A tryptophan on one helix of an Actinomycetes acylphosphatase lies at the center of the site this nanobody is designed to cover. Every structure and binding effect described here comes from computation rather than measurement.

Target sequence: MPAPCASRARARRAPPRRRAGPVAEVRAVVSGVVQGVGFRWWTARRCEQLGLSGGGENQVDGTVLVRASGDAAACEQLLADLRDGTAGRPGVVEDVVSQPLG

Starting nanobody: QVQLVESGGGLVQPGGSLRLSCAASGFTFSRYEMGWFRQDPGKEREFVAALNPSGTSIAYADSVKGRFTISRDNAKNTLYLQMNNPKPEDTAVYYCARFVSRLEGGLKVFQFYWGQGTQVTVSS

A model of the two together, with the target as the first chain:
């Protein structure tokens, strides 16, 4: 008995705070045609879908800094999605420079 | 409470035009980034267009650039999507979205608020 549409536009609560399992952080600088094309919106949506807290921030040099935190497996998936893309990811990613998860 | 109500969807011929509207209430509309997403059944929602609070910084997905125009009227609390020269691949449910950020433990966290969507069907 889900009531998805009954609370339409009602704020979807932020996902529960971090799960108890291993917590990792993503810090990745994404280069390419990534500003002004909706990439930050896609990144934030992807974080939401993966249960991560975070998103992207435009940098003055034209890159997007992606920061996120949460389950280690979800962080790995976010990095893979940044590098390989998903259907409907806007822009063109030319490079992803990330710190090791940890 | 935040409400986003899309309208203007329907059947349109390829090469025609259609204008979607999103009426917003329950928040100070002029302070928020707003956007449109779309979704085919069984697929993830994909980004279409977004703009900043003043409407001066605009982003489009490559697939719609040059054909769709996003705009907002802050006096009427309404977001628009003008769809010119639609193609069959533009057939989808179109969702209005509010995009917000806040700091949580020093990390900027982003959240989406969604409308219920309006169906656009581009006939062949």
């Amino acid at each position: 008995m889900p009531a998805p549409c009954a609370s339409r536009a009602r704020a979807r609560r932020a996902p529960p705070r971090r799960r108890a399992g291993p917590v990792a952080e993503v810090r990745a600088v994404v280069s390419g045609v990534v500003q002004g094309v909706g990439f930050r919106w896609w990144t934030a949506r992807r974080c939401e879908q993966l249960g991560l807290s975070g998103g992207g921030e435009n940098q003055v040099d034209g890159t997007v800094l992606v920061r996120a935190s949460g389950d280690a497996a979800a962080c790995e998936q976010l990095l893979a999605d940044l590098r390989d893309g998903t259907a409907g990811r806007p822009g063109v990613v030319e490079d992803v420079v990330s710190q090791p998860l940890g | 409470q935040v409400q986003l109500v899309e309208s203007g969807g329907g059947l349109v011929q390829p090469g025609g035009s259609l204008r979607l509207s999103c009426a917003a209430s329950g928040f100070t509309f002029s302070r928020y980034e707003m956007g449109w997403f779309r979704q085919d059944p069984g697929k993830e929602r994909e980004f279409v267009a977004a703009l900043n609070p003043s409407g001066t910084s605009i982003a489009y997905a490559d697939s719609v650039k040059g054909r769709f125009t996003i705009s907002r009227d802050n006096a009427k609390n309404t977001l628009y999507l003008q769809m010119n020269n639609p193609k069959p691949e533009d057939t989808a449910v179109y969702y209005c979205a509010r995009f917000v950020s806040r700091l949580e433990g020093g990390l900027k966290v982003f959240q989406f608020y969604w409308g219920q969507g309006t169906q656009v069907t581009v006939s062949s």

Residues are numbered sequentially along each chain, not by an antibody scheme. In the starting model, the target's tryptophan, Trp41, is surrounded by the binder's Phe37 and Phe47 from the framework, Ala50 from the CDR2 loop, and Phe99 and Phe112 from CDR3. Binder Glu33 pairs with target Arg40, while binder residues 107 to 110 lie against the target's strands. Each candidate makes one mutation in the parent, meaning the best design so far.

## Candidate 1: E104L

Glu104, in the binder's CDR3, only grazes target Ser53. The computed verdict on E104L is inconsequential, and the parent stays. Leu104 finds no lasting partner on the target, which suggests that neither a charge nor a hydrophobic group has much to work with here.

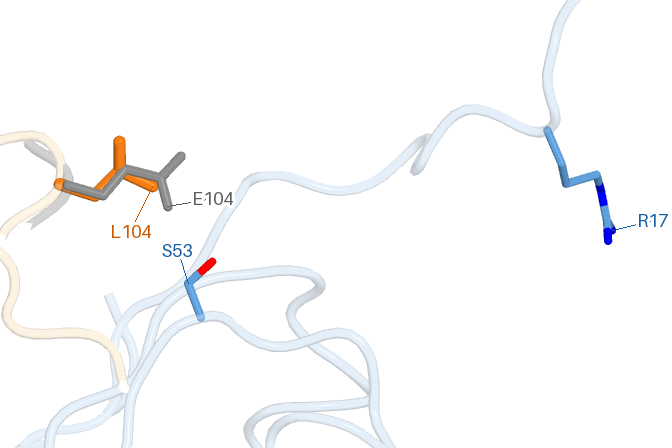
E104L near target Arg17 and Ser53, with the old side chain in gray, the new one in orange and target residues in blue. Each close-up shows one of several predicted models, with close polar atoms joined by dashes; the text follows the consensus of the predictions, so the two can differ.

## Candidate 2: R102Y

Arg102, also in CDR3, has no consistent contact with the target. The R102Y variant shows better predicted binding and becomes the parent.

Tyr102 has no such contact either, but other binder residues adjust. Glu33 gains a hydrogen bond to target Trp41, while Phe110 leaves target Ala44, meets Glu57 and forms a backbone hydrogen bond with Gly54. The benefit seems indirect, perhaps from reshaping the loop or removing a positive charge near an arginine-rich target.

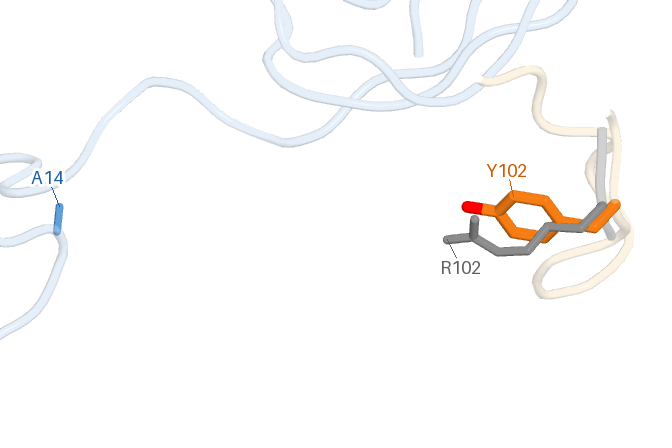
R102Y, shown with target Ala14.

## Candidate 3: F99L

In this parent, CDR3's Phe99 rests against target Arg40, Trp41 and Ala44. Should F99L be adopted, the target is expected to be held more tightly, and the mutation is carried forward.

Leu99 keeps the Trp41 and Ala44 contacts as the binder shifts position. Binder Gln111 and Gln116 reach target Arg13 and Ala9, respectively, and Phe110 returns to target Ala44, giving up its Gly54 hydrogen bond and Glu57 contact. Leucine's shape may let the binder settle more comfortably against the helix.

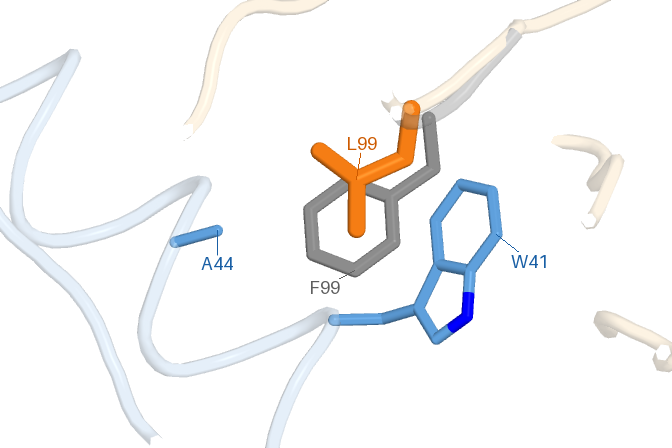
F99L beside target Trp41 and Ala44, with the old binder superimposed on the new pose.

## Candidate 4: F110V

Phe110 in CDR3 spans the target's helix at Ala44 and its strand at Gly54, Gly55 and Gly56. The prediction for F110V is strongly detrimental, so phenylalanine stays.

Val110 touches target Trp41 and Ala44 in a shifted pose. Binder Lys108 and Val109 pick up strand contacts, but Glu33 loses its bonds to target Arg40 and Trp41, and binder Phe37 also leaves Trp41. Glycines expose a flat stretch of backbone that a ring can cover, and valine is probably too short to do the same.

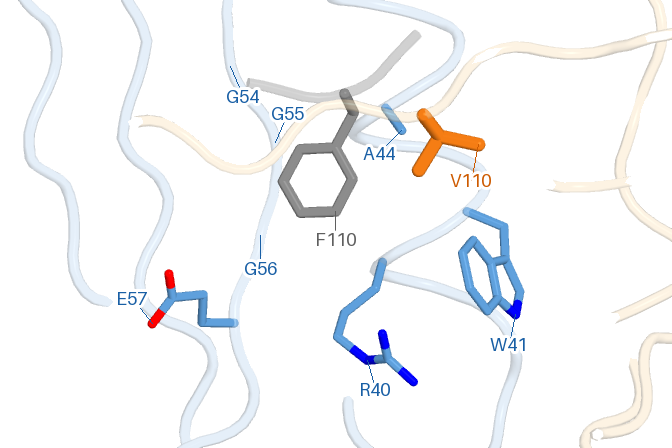
F110V among target Arg40, Trp41, Ala44 and Gly54 through Glu57.

## Candidate 5: E33M

Glu33 in CDR1 forms a salt bridge with target Arg40, and both leans on and hydrogen-bonds to Trp41. The E33M variant shows much poorer predicted binding and is dropped. No reliable arrangement of the complex emerges, so new contacts cannot be read. Methionine has similar reach but no carboxylate, which points to the lost polar interactions as the cause.

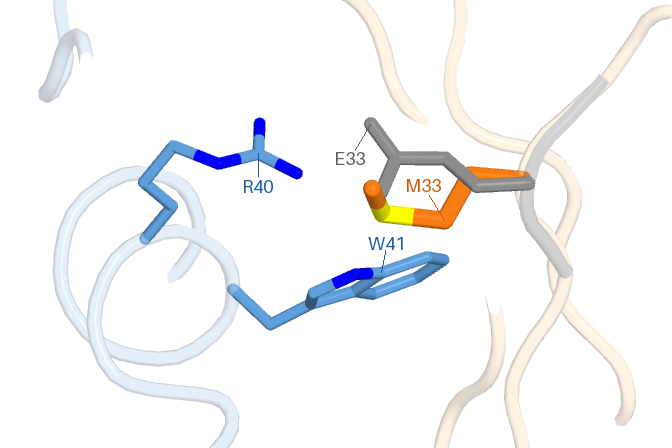
E33M by target Arg40 and Trp41, with the variant overlaid on the parent's pose.

## Candidate 6: G35Y

Gly35, at the end of CDR1, lies just within reach of target Trp41. With G35Y in place, the target is predicted to be held far more weakly, and glycine is retained. The binder can no longer be placed with confidence. A residue that makes little contact can still matter: glycine's lack of a side chain may leave the space that Trp41 occupies.

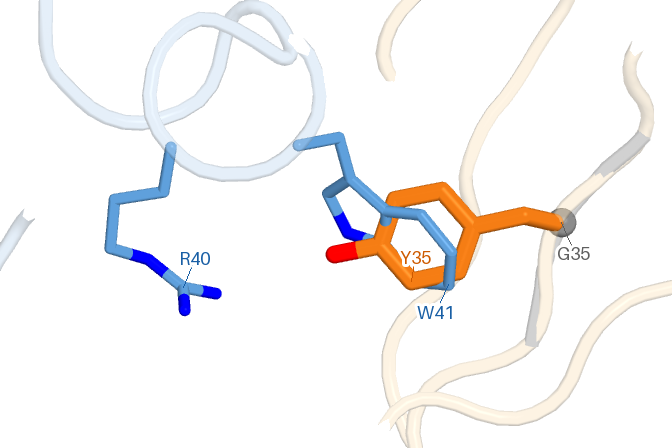
G35Y near target Arg40 and Trp41, with the variant set onto the parent's pose.

## Candidate 7: I58V

Ile58 in CDR2 brushes target Gly36. I58V is modelled as inconsequential, leaving the parent unchanged. Val58 makes the same faint contact, although the pose moves and binder Gln111 and Gln116 lose target Arg13 and Ala9. Those outlying contacts apparently contribute little in this parent.

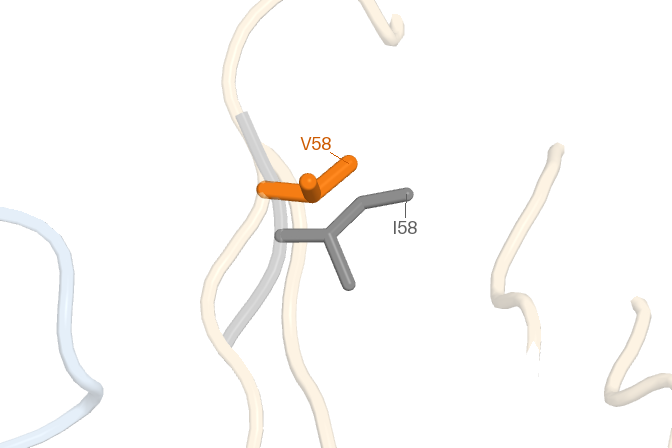
I58V, with no target residue near enough to be drawn.

## Candidate 8: E33L

This mutation puts leucine in place of binder Glu33, the partner of target Arg40 and Trp41. The E33L variant shows far poorer computed binding and is not kept. Its position on the target is uncertain. Leucine could in principle lie against a tryptophan ring, but like methionine it cannot form the salt bridge, and hydrophobic contact seems to be no substitute.

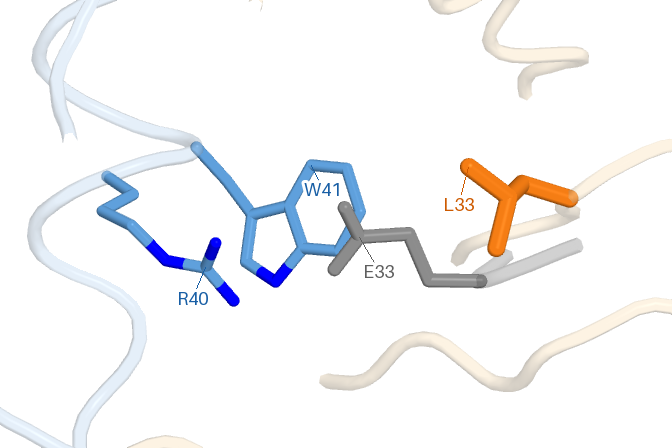
E33L alongside target Arg40 and Trp41.

## Candidate 9: M34L

Met34 in CDR1 has only marginal contact with target Trp41. Should M34L be adopted, the target is expected to be held about equally tightly, so the parent stands. Leu34 is just as marginal. This position normally points into a nanobody's core, which may explain why a similar hydrophobic residue is tolerated between two sensitive neighbors.

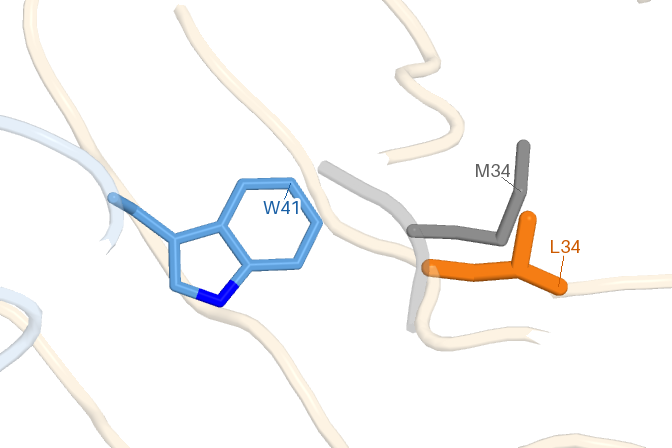
M34L, shown with target Trp41.

## Candidate 10: R98S

Arg98, at the base of CDR3, has no stable partner on the target. The predicted effect of R98S is negligible, and arginine remains. Ser98 skims target Trp41, while binder Gln116 loses target Ala9. Removing a positive charge from the binder therefore does not seem to help automatically, even against so basic a surface.

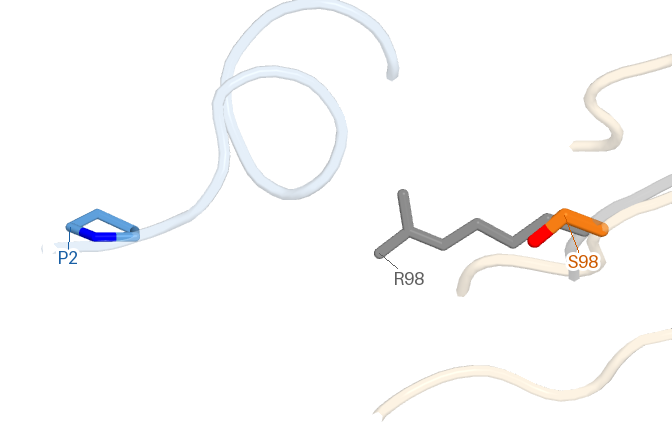
R98S, shown with target Pro2.

## Candidate 11: G35E

Here binder Gly35, at the edge of contact with target Trp41, acquires an acidic side chain. The G35E variant shows much poorer binding in the prediction and is set aside. It yields no trustworthy pose. Glutamate might seem suited to a site with arginines nearby, but it probably crowds the tryptophan, as tyrosine may have done.

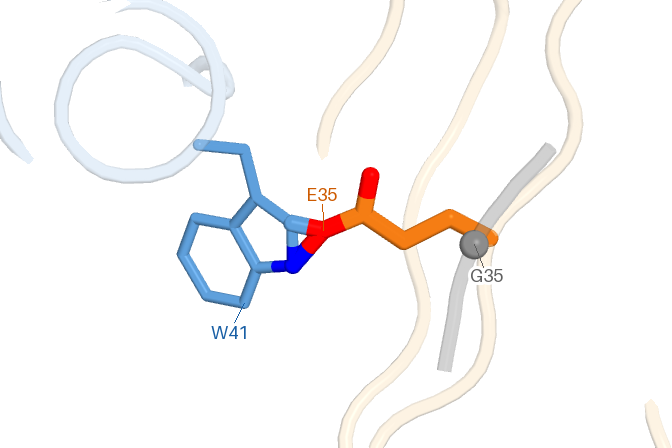
G35E next to target Trp41.

## Candidate 12: L99W

Leu99 in CDR3 sits against target Trp41 and Ala44. Were L99W adopted, the modelled hold on the target would be far weaker, so leucine stays. The variant has no dependable placement. Since leucine already outperforms phenylalanine here, a still larger ring system plausibly overfills the space beside the helix.

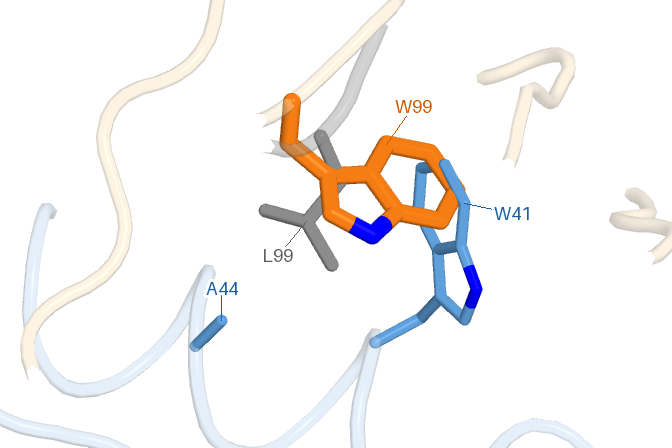
L99W by target Trp41 and Ala44, with the variant superimposed on the parent's pose.

## Candidate 13: L99I

The same binder leucine, touching target Trp41 and Ala44, is now exchanged for its isomer. The computed verdict on L99I is severely detrimental, and the parent is kept. Again the complex is poorly defined, but volume cannot be the reason. Isoleucine branches closer to the backbone than leucine or phenylalanine, so the position appears to select for shape as well as size.

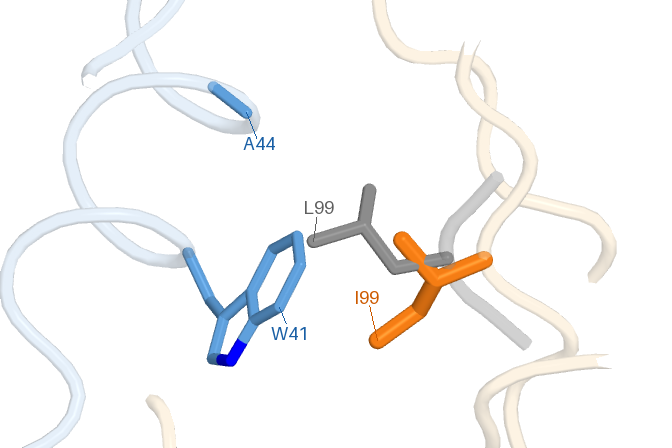
L99I beside target Trp41 and Ala44.

## Candidate 14: A97P

Ala97, where CDR3 begins, makes glancing contact with target Trp41. The A97P variant shows poorer predicted binding and is discarded. Pro97 meets Trp41 just as lightly, but the binder shifts, and its Gln111 and Gln116 leave target Arg13 and Ala9. I58V loses those same contacts without penalty, so a likelier cause is proline's constraint on the backbone supporting the loop.

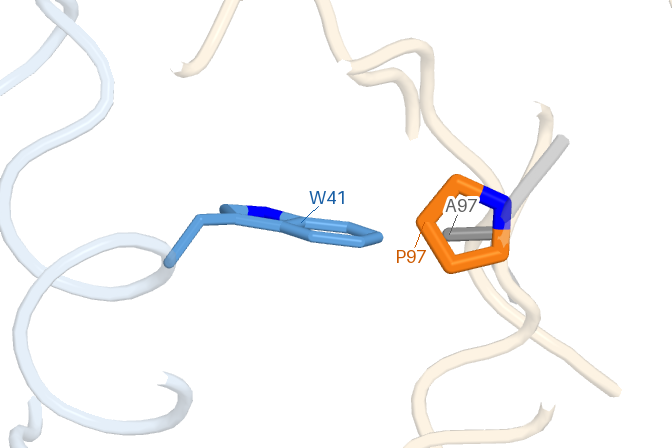
A97P, shown with target Trp41.

## Candidate 15: G35R

A long, positive side chain replaces binder Gly35, which scarcely reaches target Trp41. Should G35R be adopted, the target is predicted to be held much more weakly, so glycine remains. No convincing pose is found. Aromatic, acidic and basic replacements all fare alike, making lack of room a better explanation than charge.

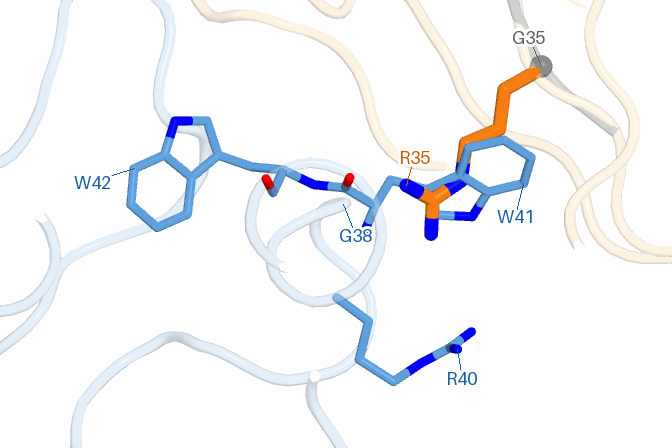
G35R among target Gly38, Arg40, Trp41 and Trp42, with the variant overlaid on the parent's pose.

## Candidate 16: G106D

Gly106 in CDR3 hydrogen-bonds through its backbone to Arg67, on a target strand. G106D is predicted to be beneficial, and this variant becomes the parent.

Asp106 preserves that bond and adds a salt bridge to the same arginine, the likely source of the gain. Elsewhere, binder Trp114 gains a hydrogen bond to target Glu48. Binder Phe110 trades its packing against target Ala44 and Gly54 for a backbone hydrogen bond with Gly54 and contact with Glu57.

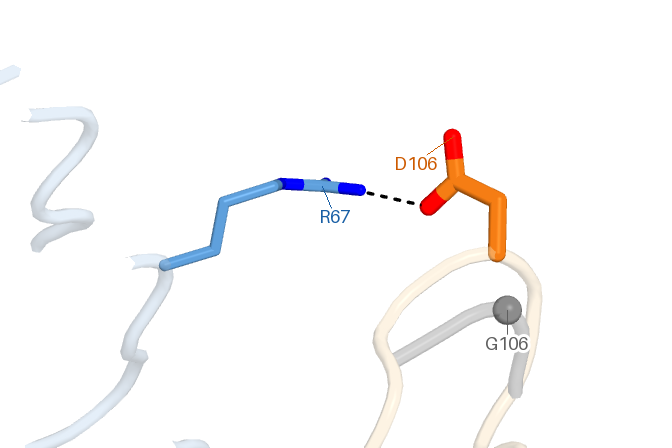
G106D beside target Arg67.

## Candidate 17: E104I

CDR3's Glu104 still only brushes target Ser53. The E104I variant shows essentially unchanged predicted binding and is not carried forward. Ile104 makes no persistent contact. Binder Phe110 regains target Ala44, while binder Val2, Gln3 and Leu4 lose the contacts they make in the parent with target Arg10 and Ala11. As with leucine, the side chain seems to have little to engage.

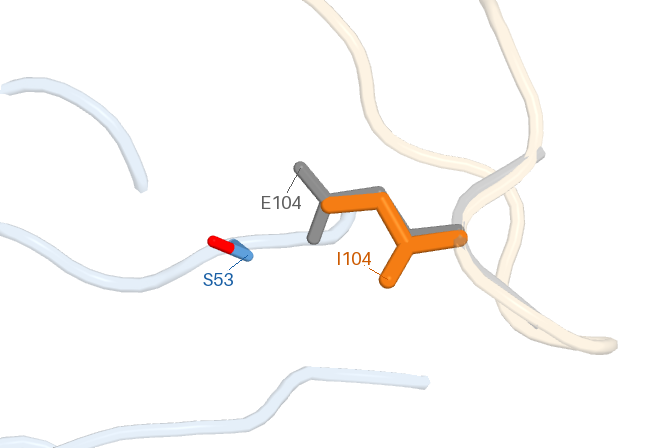
E104I near target Ser53.

## Candidate 18: E33W

A large aromatic residue replaces binder Glu33, next to target Arg40 and Trp41. With E33W, the target is expected to be held far more weakly, and glutamate stays. The model offers no credible pose in which to look for ring stacking. Bulk may add to the trouble, but the feature shared by all three replacements here is the missing carboxylate.

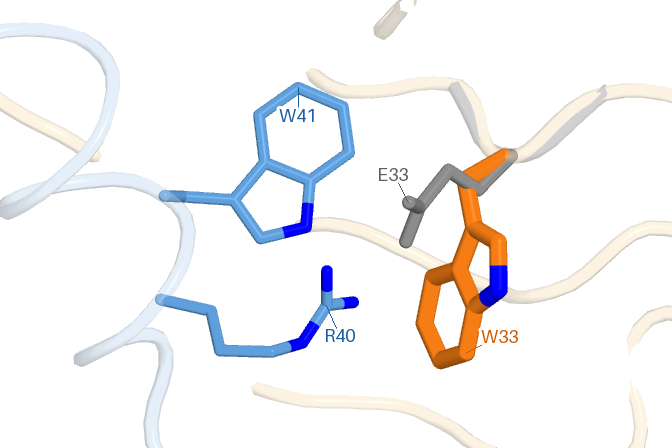
E33W by target Arg40 and Trp41, with the variant set onto the parent's pose.

## Candidate 19: A59I

Ala59 in CDR2 lies against the target loop at Gly36 and Val37. The modelled effect of A59I is beneficial, and the mutation is kept. Ile59 touches the same residues, so no new partner explains the gain. Its larger hydrophobic side chain probably covers that patch more fully.

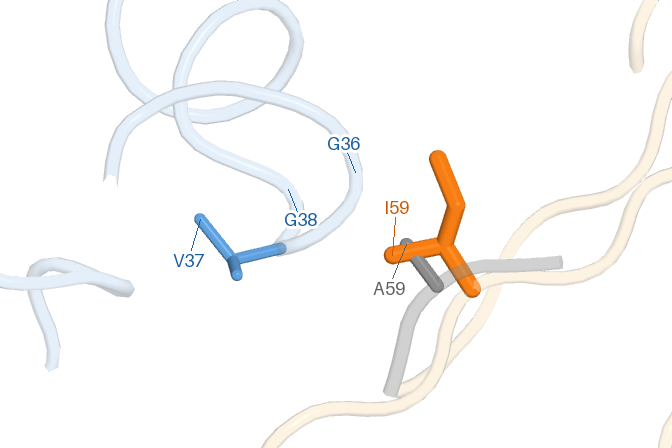
A59I beside target Gly36, Val37 and Gly38.

## The resulting design

The best design overall is candidate 19, which carries A59I, F99L, R102Y and G106D. It is predicted to bind far better than the starting nanobody, and its interface is modelled with confidence.

Final sequence: QVQLVESGGGLVQPGGSLRLSCAASGFTFSRYEMGWFRQDPGKEREFVAALNPSGTSIIYADSVKGRFTISRDNAKNTLYLQMNNPKPEDTAVYYCARLVSYLEGDLKVFQFYWGQGTQVTVSS

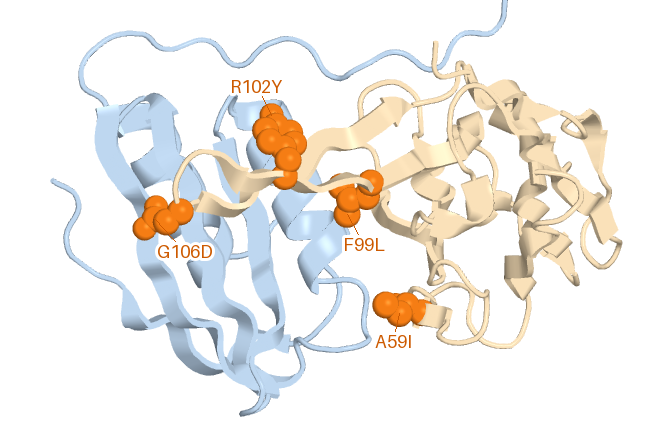
The whole final complex, with the target in pale blue, the binder in pale orange and side chains that differ from the start as orange spheres.

## What this target wants

The predictions favor a binder that makes a close-fitting hollow for target Trp41 and offers a negative charge to Arg40. On this nanobody, that means glutamate at 33, glycine at 35 and leucine at 99. Binder Phe37, Phe47, Ala50 and Phe112 complete the lining, although no mutation tests them.

Around that center, the favored binder residues are phenylalanine at 110 over the target's glycine-rich strand, aspartate at 106 facing target Arg67, and isoleucine at 59 against target Gly36 and Val37. Tyrosine is preferred to arginine at 102, apparently for indirect reasons. The substitutions tried at binder positions 34, 58, 98 and 104 make little predicted difference.

The predictions argue against trading the acid at 33 for a hydrophobic residue, adding bulk at 35, placing tryptophan or isoleucine at 99, shrinking the ring at 110 to valine, and, less severely, introducing proline at 97.